Designing a nanobody against a Lactobacillus M48 family metalloprotease

The target was an M48 family metalloprotease from Lactobacillus, possibly a single domain of it. The site comprised several short strands and their adjoining loops, with a mix of hydrophobic, polar and charged residues.

Target sequence: MRNLGKEELIEYLLNYAFKQSLSYILVKGETYDPALSFKNAHKMVINTNWHTSNELPFIIGHEIGHLMLGDSGIAY

Starting nanobody, 122 residues: DVQLVESGGGSVQAGGSLRLSCAASGRTSSIEVMAWFRQAPGKEREFVVAILIDTGYPSYADSVKGRFTISVDNAKDTVYLQMNSLKPEDTAVYYCAAVGWDSETNEYLYYWGLGTQVTVSS

Structure prediction before any mutation:
């Protein structure tokens, strides 16, 4: 069994988003700039310079959750 | 690559309205998102609203939903923020921001204006 690092988790989540037809922009923002989601466009903006980089996988998963659940219960 | 100039700030009484404008210049065709952030003294910069330039779809912070409306005029490379039902807690410097592809660094970057003051008195 392989241990997923932060970068591997990020890649997994972004590939999952792509497979779900969600689009994303990876932006280099300031350290406290938040992620954004546009539910009607199924798009998210992720700050790659977020102040706590270990949180990035959870932030991405949270935004994916917003986009997926707002689509009326798309099943896993 | 992009310069942003805000205008329309000022002072109003609680319950009042203001309309902010942000004009973009420079390499504006690379802009995908425009946004408003705000910062009150001694606080971190806070997201207010963003809009996708190509579709016009917005995303609002919960604290401003139903009171603030963002719109875009692509012919003028300008976004507007209509702020209604203003509260004293909306007092802040409001910054226009844009997310665009930067051709020098080959990455998406934020571009920022200098800000415009909004003061809401009770």
């Amino acid at each position: 069994m392989r241990n997923l690092g932060k970068e591997e988790l990020i890649e997994y989540l972004l590939n999952y988003a792509f497979k779900q037809s969600l689009s994303y922009i990876l932006v280099k923002g300031e350290t406290y700039d938040p992620a954004l989601s546009f539910k009607n466009a199924h798009k998210m903006v992720i700050n790659t310079n977020w102040h706590t980089s270990n949180e990035l996988p959870f932030i991405i998963g949270h935004e994916i959750g917003h986009l997926m659940l707002g689509d009326s219960g798309i099943a896993y | 690559d992009v310069q942003l100039v805000e205008s329309g700030g000022g002072s109003v009484q609680a319950g009042g309205s203001l309309r902010l404008s942000c004009a973009a210049s420079g390499r504006t065709s690379s802009i995908e998102v425009m946004a408003w952030f705000r910062q009150a003294p001694g606080k971190e910069r806070e997201f207010v609203v963003a809009i996708l330039i190509d579709t016009g779809y917005p995303s609002y912070a919960d604290s401003v939903k139903g009171r603030f409306t963002i719109s875009v005029d692509n012919a003028k490379d300008t976004v507007y923020l209509q702020m209604n039902s203003l509260k004293p807690e909306d007092t802040a410097v409001y910054y226009c921001a844009a997310v665009g592809w930067d051709s020098e660094t080959n990455e998406y970057l934020y571009y920022w204006g200098l800000g415009t003051q909004v003061t809401v008195s009770s």

Numbering is sequential along each chain and follows no antibody scheme. All structures and binding effects here were computed, not measured. Each variant was made from, and compared with, the best design so far, called the template.

1. L52->F with S59->G, both in CDR2, was expected to weaken the complex greatly. L52 had rested against target F38 and K43, while S59 touched F38 and hydrogen-bonded to the backbone of target S37. The variant could not be placed reliably on the target, so neither replacement could be singled out, and both were dropped.

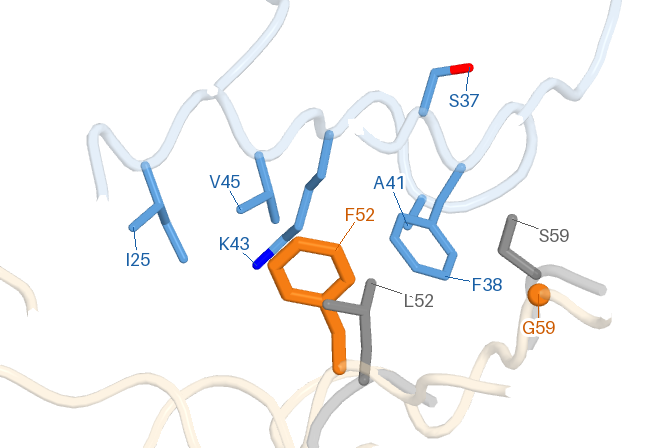
L52->F and S59->G near target S37, F38 and K43, with old side chains gray, new ones orange and target residues blue. Here and below, any dashes link polar atoms that lie close in one sampled model; the text counts only contacts that most of the models share.

2. V33->Y in CDR1 appeared to improve predicted binding. Valine had reached only target F38, whereas tyrosine also met I25, L36 and V45, probably covering this hydrophobic surface more fully. In the binder's framework, F47 took over from F37 against target P34. This variant became the template.

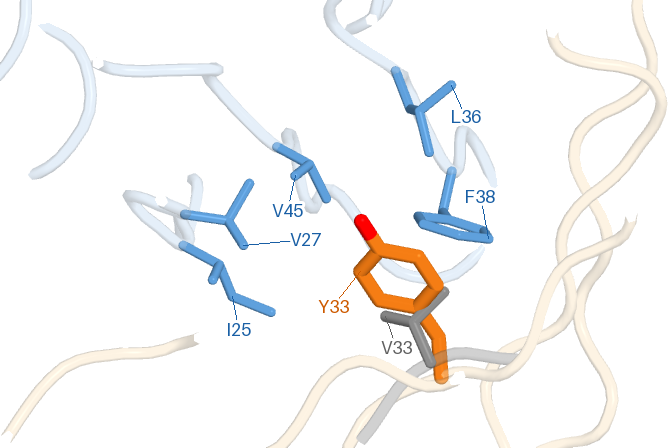
V33->Y beside target I25, L36, F38 and V45.

3. Our calculations indicated that Y57->D in CDR2 with Y110->K in CDR3 favored complex formation. Y57 had simply leaned on target N40 and A41; aspartate hydrogen-bonded to their backbone and the N40 side chain, and touched F38. Position 110 exchanged packing on target V27 and G29 for a salt bridge with D33, which binder R45 gave up. Either replacement could have supplied the gain, and both were kept.

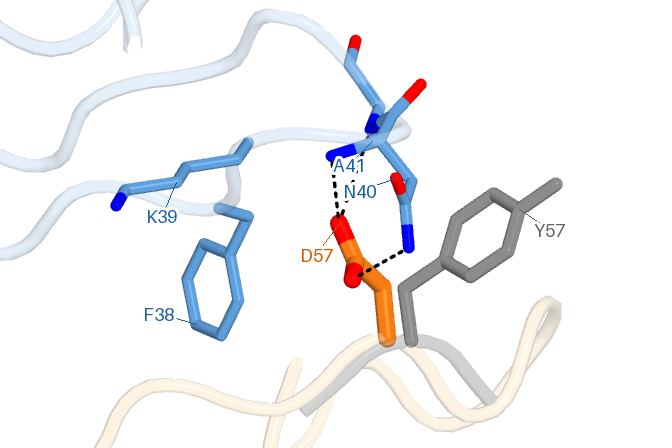
Y57->D beside target F38, K39, N40 and A41.

4. S59->N was expected to strengthen the complex. Asparagine preserved serine's contacts with target S37 and F38, added a hydrogen bond to the G73 backbone and packed against I74. Its amide apparently tied together separate stretches of the target chain. Although binder Y33 lost touch with target F38, the replacement was carried forward.

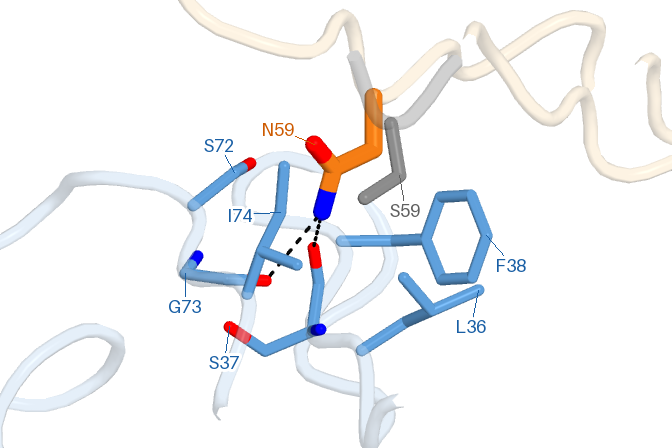
S59->N among target S37, F38, G73 and I74.

5. D57->S appeared to impair predicted binding. Serine only grazed target F38, N40 and A41, and aspartate's hydrogen bonds were gone. The shorter, neutral side chain presumably could not engage the loop, and D57 stayed.

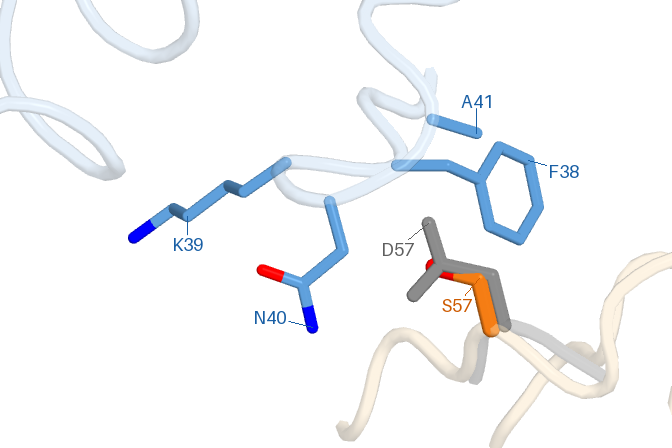
D57->S beside target F38, N40 and A41.

6. In our calculations, E32->M in CDR1 with Y108->D in CDR3 strongly disfavored complex formation. Methionine still touched target I25 but lost glutamate's salt bridge to K43. Y108 had lain along target I25, L26 and V27, with a backbone-to-backbone hydrogen bond to K28; aspartate retained only I25. A carboxylate probably suited this hydrophobic strand poorly, though the effects were not separated. Neither was kept.

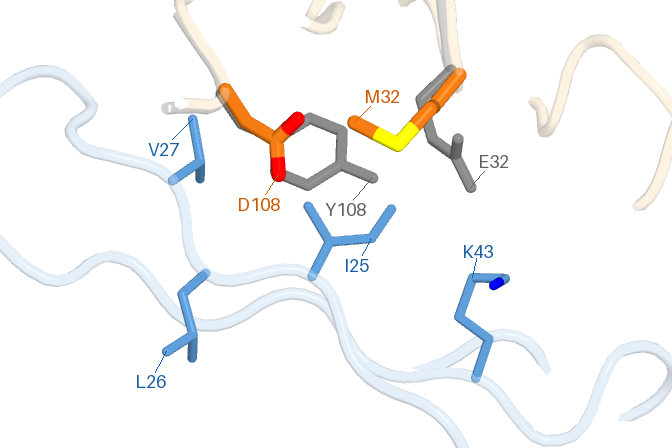
Y108->D and E32->M near target I25, L26, V27 and K43.

7. V99->F in CDR3 was expected to weaken the complex. Valine had sat against target V27, while phenylalanine lost that contact and merely brushed D33, suggesting that the ring did not fit the same space. Binder K110 gained a contact with target E30, but the template stood.

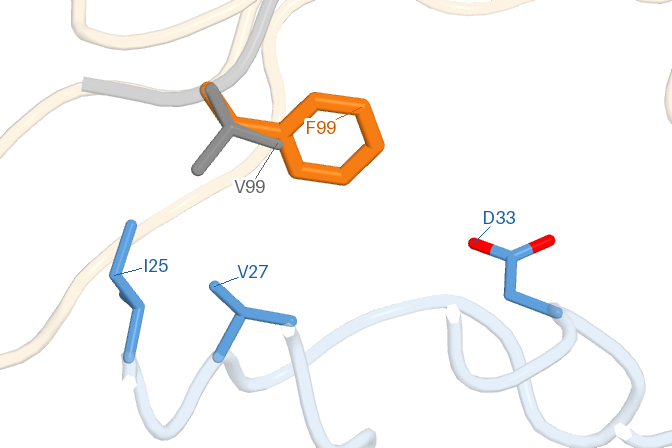
V99->F near target V27 and D33.

8. K110->E appeared to impair predicted binding severely. The salt bridge to target D33 gave way to a negative charge close to both E30 and D33. Hydrogen bonds from binder Y108 to target K28 and binder W112 to target E30 also vanished, as though repulsion had loosened the surrounding interface. Lysine was retained.

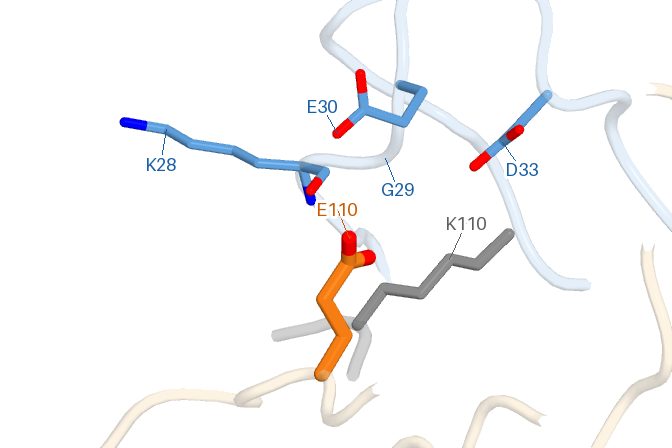
K110->E facing target E30 and D33.

9. Our calculations indicated that P58->Q in CDR2 with Y108->V disfavored complex formation. Position 58 hardly met the target with either side chain. Valine held on to target V27 and the K28 backbone bond but lost I25 and L26, and binder E32 lost its salt bridge. Reduced coverage of the strand was a plausible cause, although proline may also have shaped CDR2. The pair was discarded.

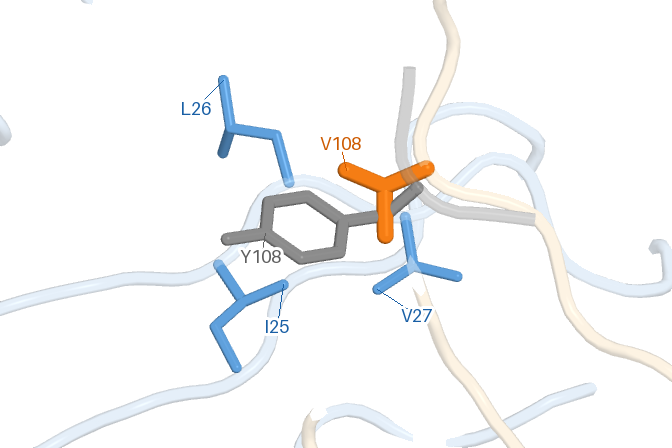
Y108->V beside target I25, L26 and V27.

10. I51->L in CDR2 with K110->N was expected to weaken the complex. Position 51 remained at the margin of target F38. Asparagine offered target D33 a neutral hydrogen bond in place of the salt bridge, and binder Y108 and W112 each lost an interaction. The missing positive charge seemed the likelier cause, and the template was unchanged.

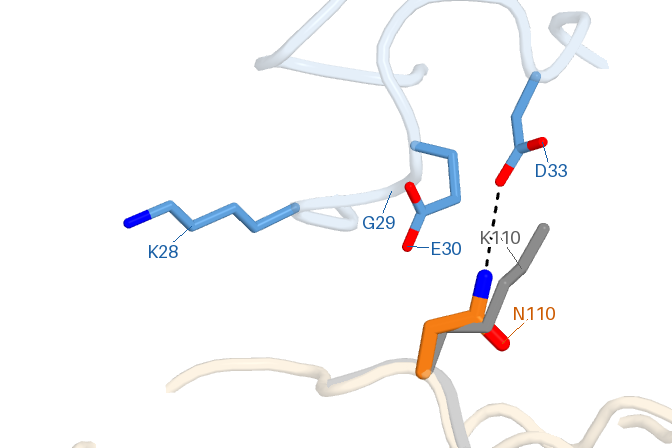
K110->N near target E30 and D33.

11. D57->Q with Y108->I appeared to impair predicted binding greatly. Glutamine still bonded to the backbone of target N40 and A41, but not to the N40 side chain. Isoleucine touched target I25 and V27 while losing L26 and the K28 backbone bond. Binder F47 and N59 also lost contacts with target I74 and G73, respectively. With losses so widespread, neither replacement could be blamed alone, and neither was kept.

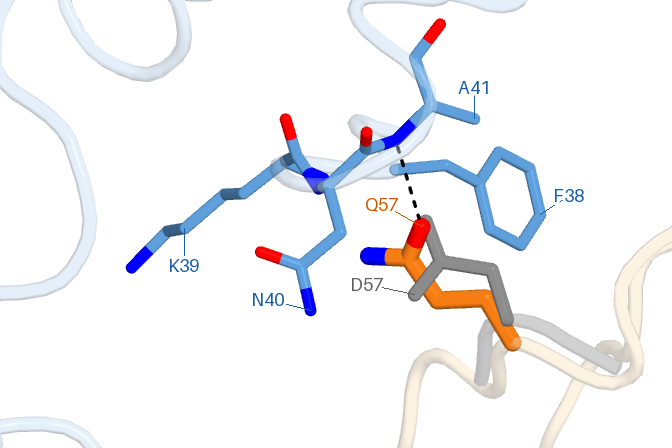
D57->Q beside target F38, N40 and A41.

12. Our calculations indicated that E32->Q was roughly neutral toward complex formation. Glutamine kept the packing on target I25 and replaced the K43 salt bridge with a hydrogen bond, so a negative charge seemed dispensable here. E32 remained in the template.

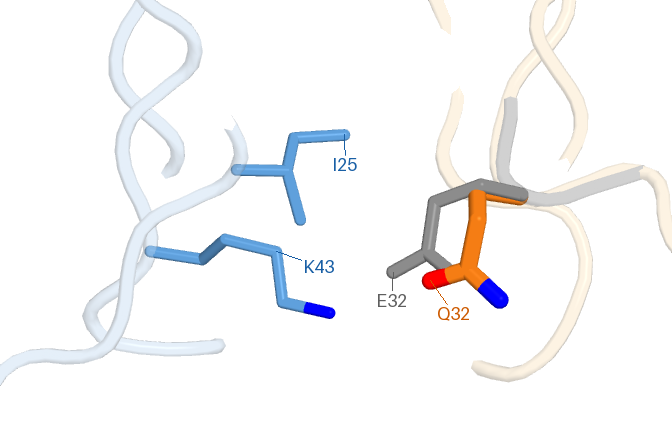
E32->Q beside target I25 and K43.

13. Y33->L with L52->M was expected to strengthen the complex. Leucine gave up target I25 and L36, kept V45 and regained F38, while methionine touched F38 and K43 just as L52 had. The contacts did not readily explain the gain, though the pair may have fitted more comfortably around F38. Both entered the template.

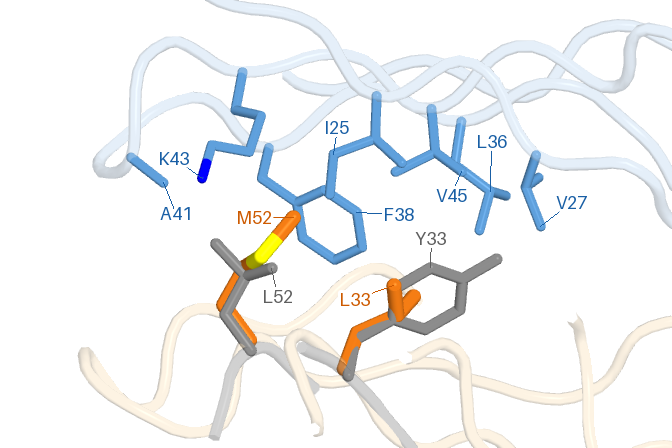
Y33->L and L52->M around target F38, K43 and V45.

14. D57->N appeared to impair predicted binding. In this template, aspartate hydrogen-bonded to the backbone of target K39, N40 and A41 and to the N40 side chain. Of these bonds, asparagine kept only that to the N40 backbone. As the side chains are nearly the same size, the loop probably preferred a carboxylate, which accepts hydrogen bonds through both oxygens. D57 stayed.

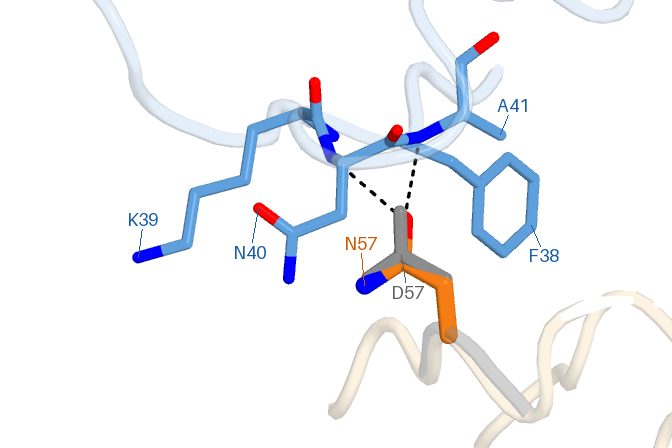
D57->N beside target K39, N40 and A41.

15. In our calculations, A50->Y in CDR2 with N59->Q strongly disfavored complex formation. A50 had lain against target F38, and N59 had bridged the backbones of target S37 and G73. Larger side chains may have crowded this region, but no dependable model of the complex emerged to show it. Both were dropped.

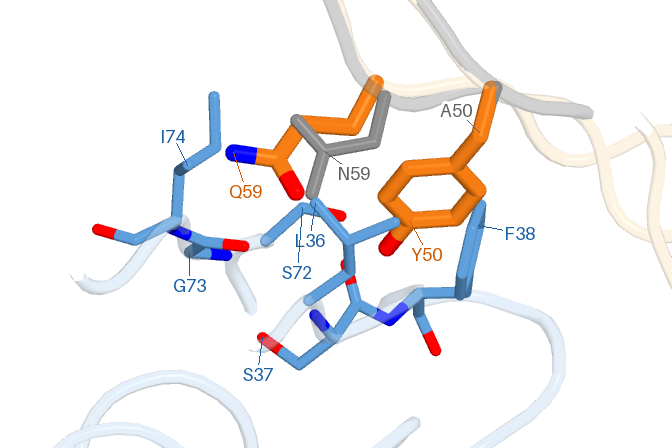
N59->Q and A50->Y, laid onto the earlier design's pose, near target S37, F38 and G73.

16. E32->W with V99->F was expected to weaken the complex greatly. Tryptophan spread over target I25, V27 and V45 but lost the K43 salt bridge, and phenylalanine again left V27. Binder L33 lost target V45, and binder Y108 its backbone bond to K28. V99->F had already been unfavorable alone, and the new tryptophan contacts did not rescue it. The template stood.

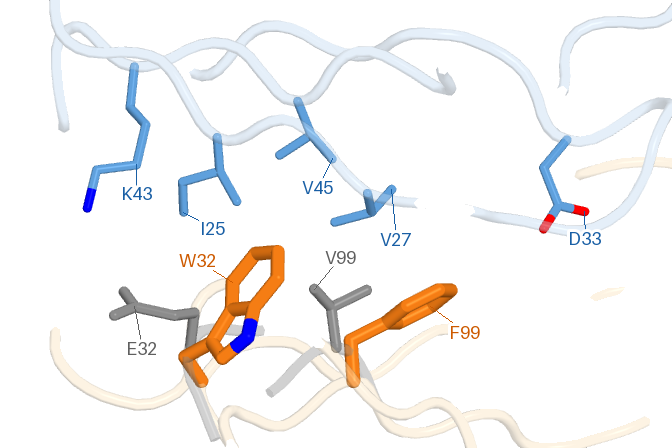
E32->W and V99->F near target I25, V27, K43 and V45.

17. I51->L with N59->D appeared to impair predicted binding severely. Position 51 again scarcely touched the target. Aspartate kept only F38, losing target I74 and the backbone bonds to S37 and G73, and binder F47 also lost I74. Unlike asparagine, a carboxylate cannot donate hydrogen bonds, which may explain the loss, although I51->L was never tested alone. Neither was kept.

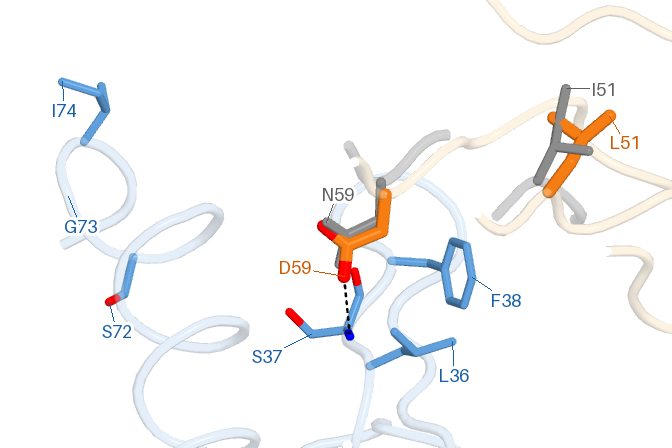
N59->D and I51->L near target S37, F38, G73 and I74.

The best design overall was variant 13, carrying V33->L, L52->M, Y57->D, S59->N and Y110->K. Its predicted binding was far better than that of the starting nanobody, and its interface was modelled with confidence.

Final sequence: DVQLVESGGGSVQAGGSLRLSCAASGRTSSIELMAWFRQAPGKEREFVVAIMIDTGDPNYADSVKGRFTISVDNAKDTVYLQMNSLKPEDTAVYYCAAVGWDSETNEYLKYWGLGTQVTVSS

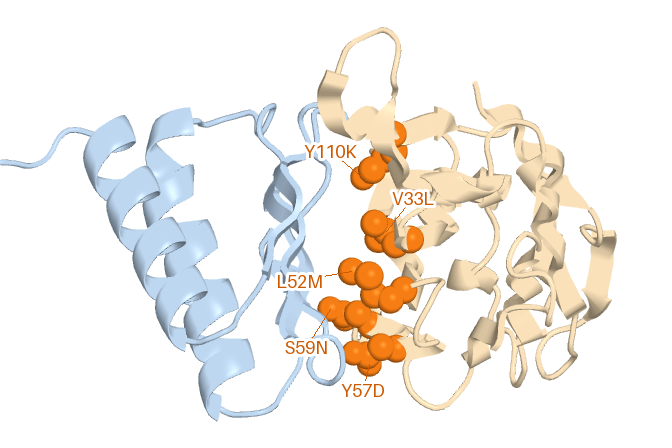
The final complex, with the target pale blue, the binder pale orange and side chains that differ from the start as orange spheres.

The predictions favored a hydrophobic center with well-matched polar groups around it. Target F38 was surrounded by binder L33, A50 and M52, while framework F47 covered target P34, L36 and I74. Along the target's I25 to K28 strand, the models preferred a small valine at binder position 99 and tyrosine at 108, with its backbone bond intact.

Among the binder's polar positions, the predictions favored aspartate at 57 for the target's K39 to A41 loop, asparagine at 59 for the S37 and G73 backbones, and lysine at 110 for D33. Glutamate and glutamine served about equally at 32, opposite target K43. The calculations argued against a negative charge at 110, phenylalanine at 99 and neutral substitutes for D57. On the less certain evidence of paired replacements, they also discouraged aromatic rings at 32, 50 and 52, smaller side chains at 108, and glycine, glutamine or aspartate at 59.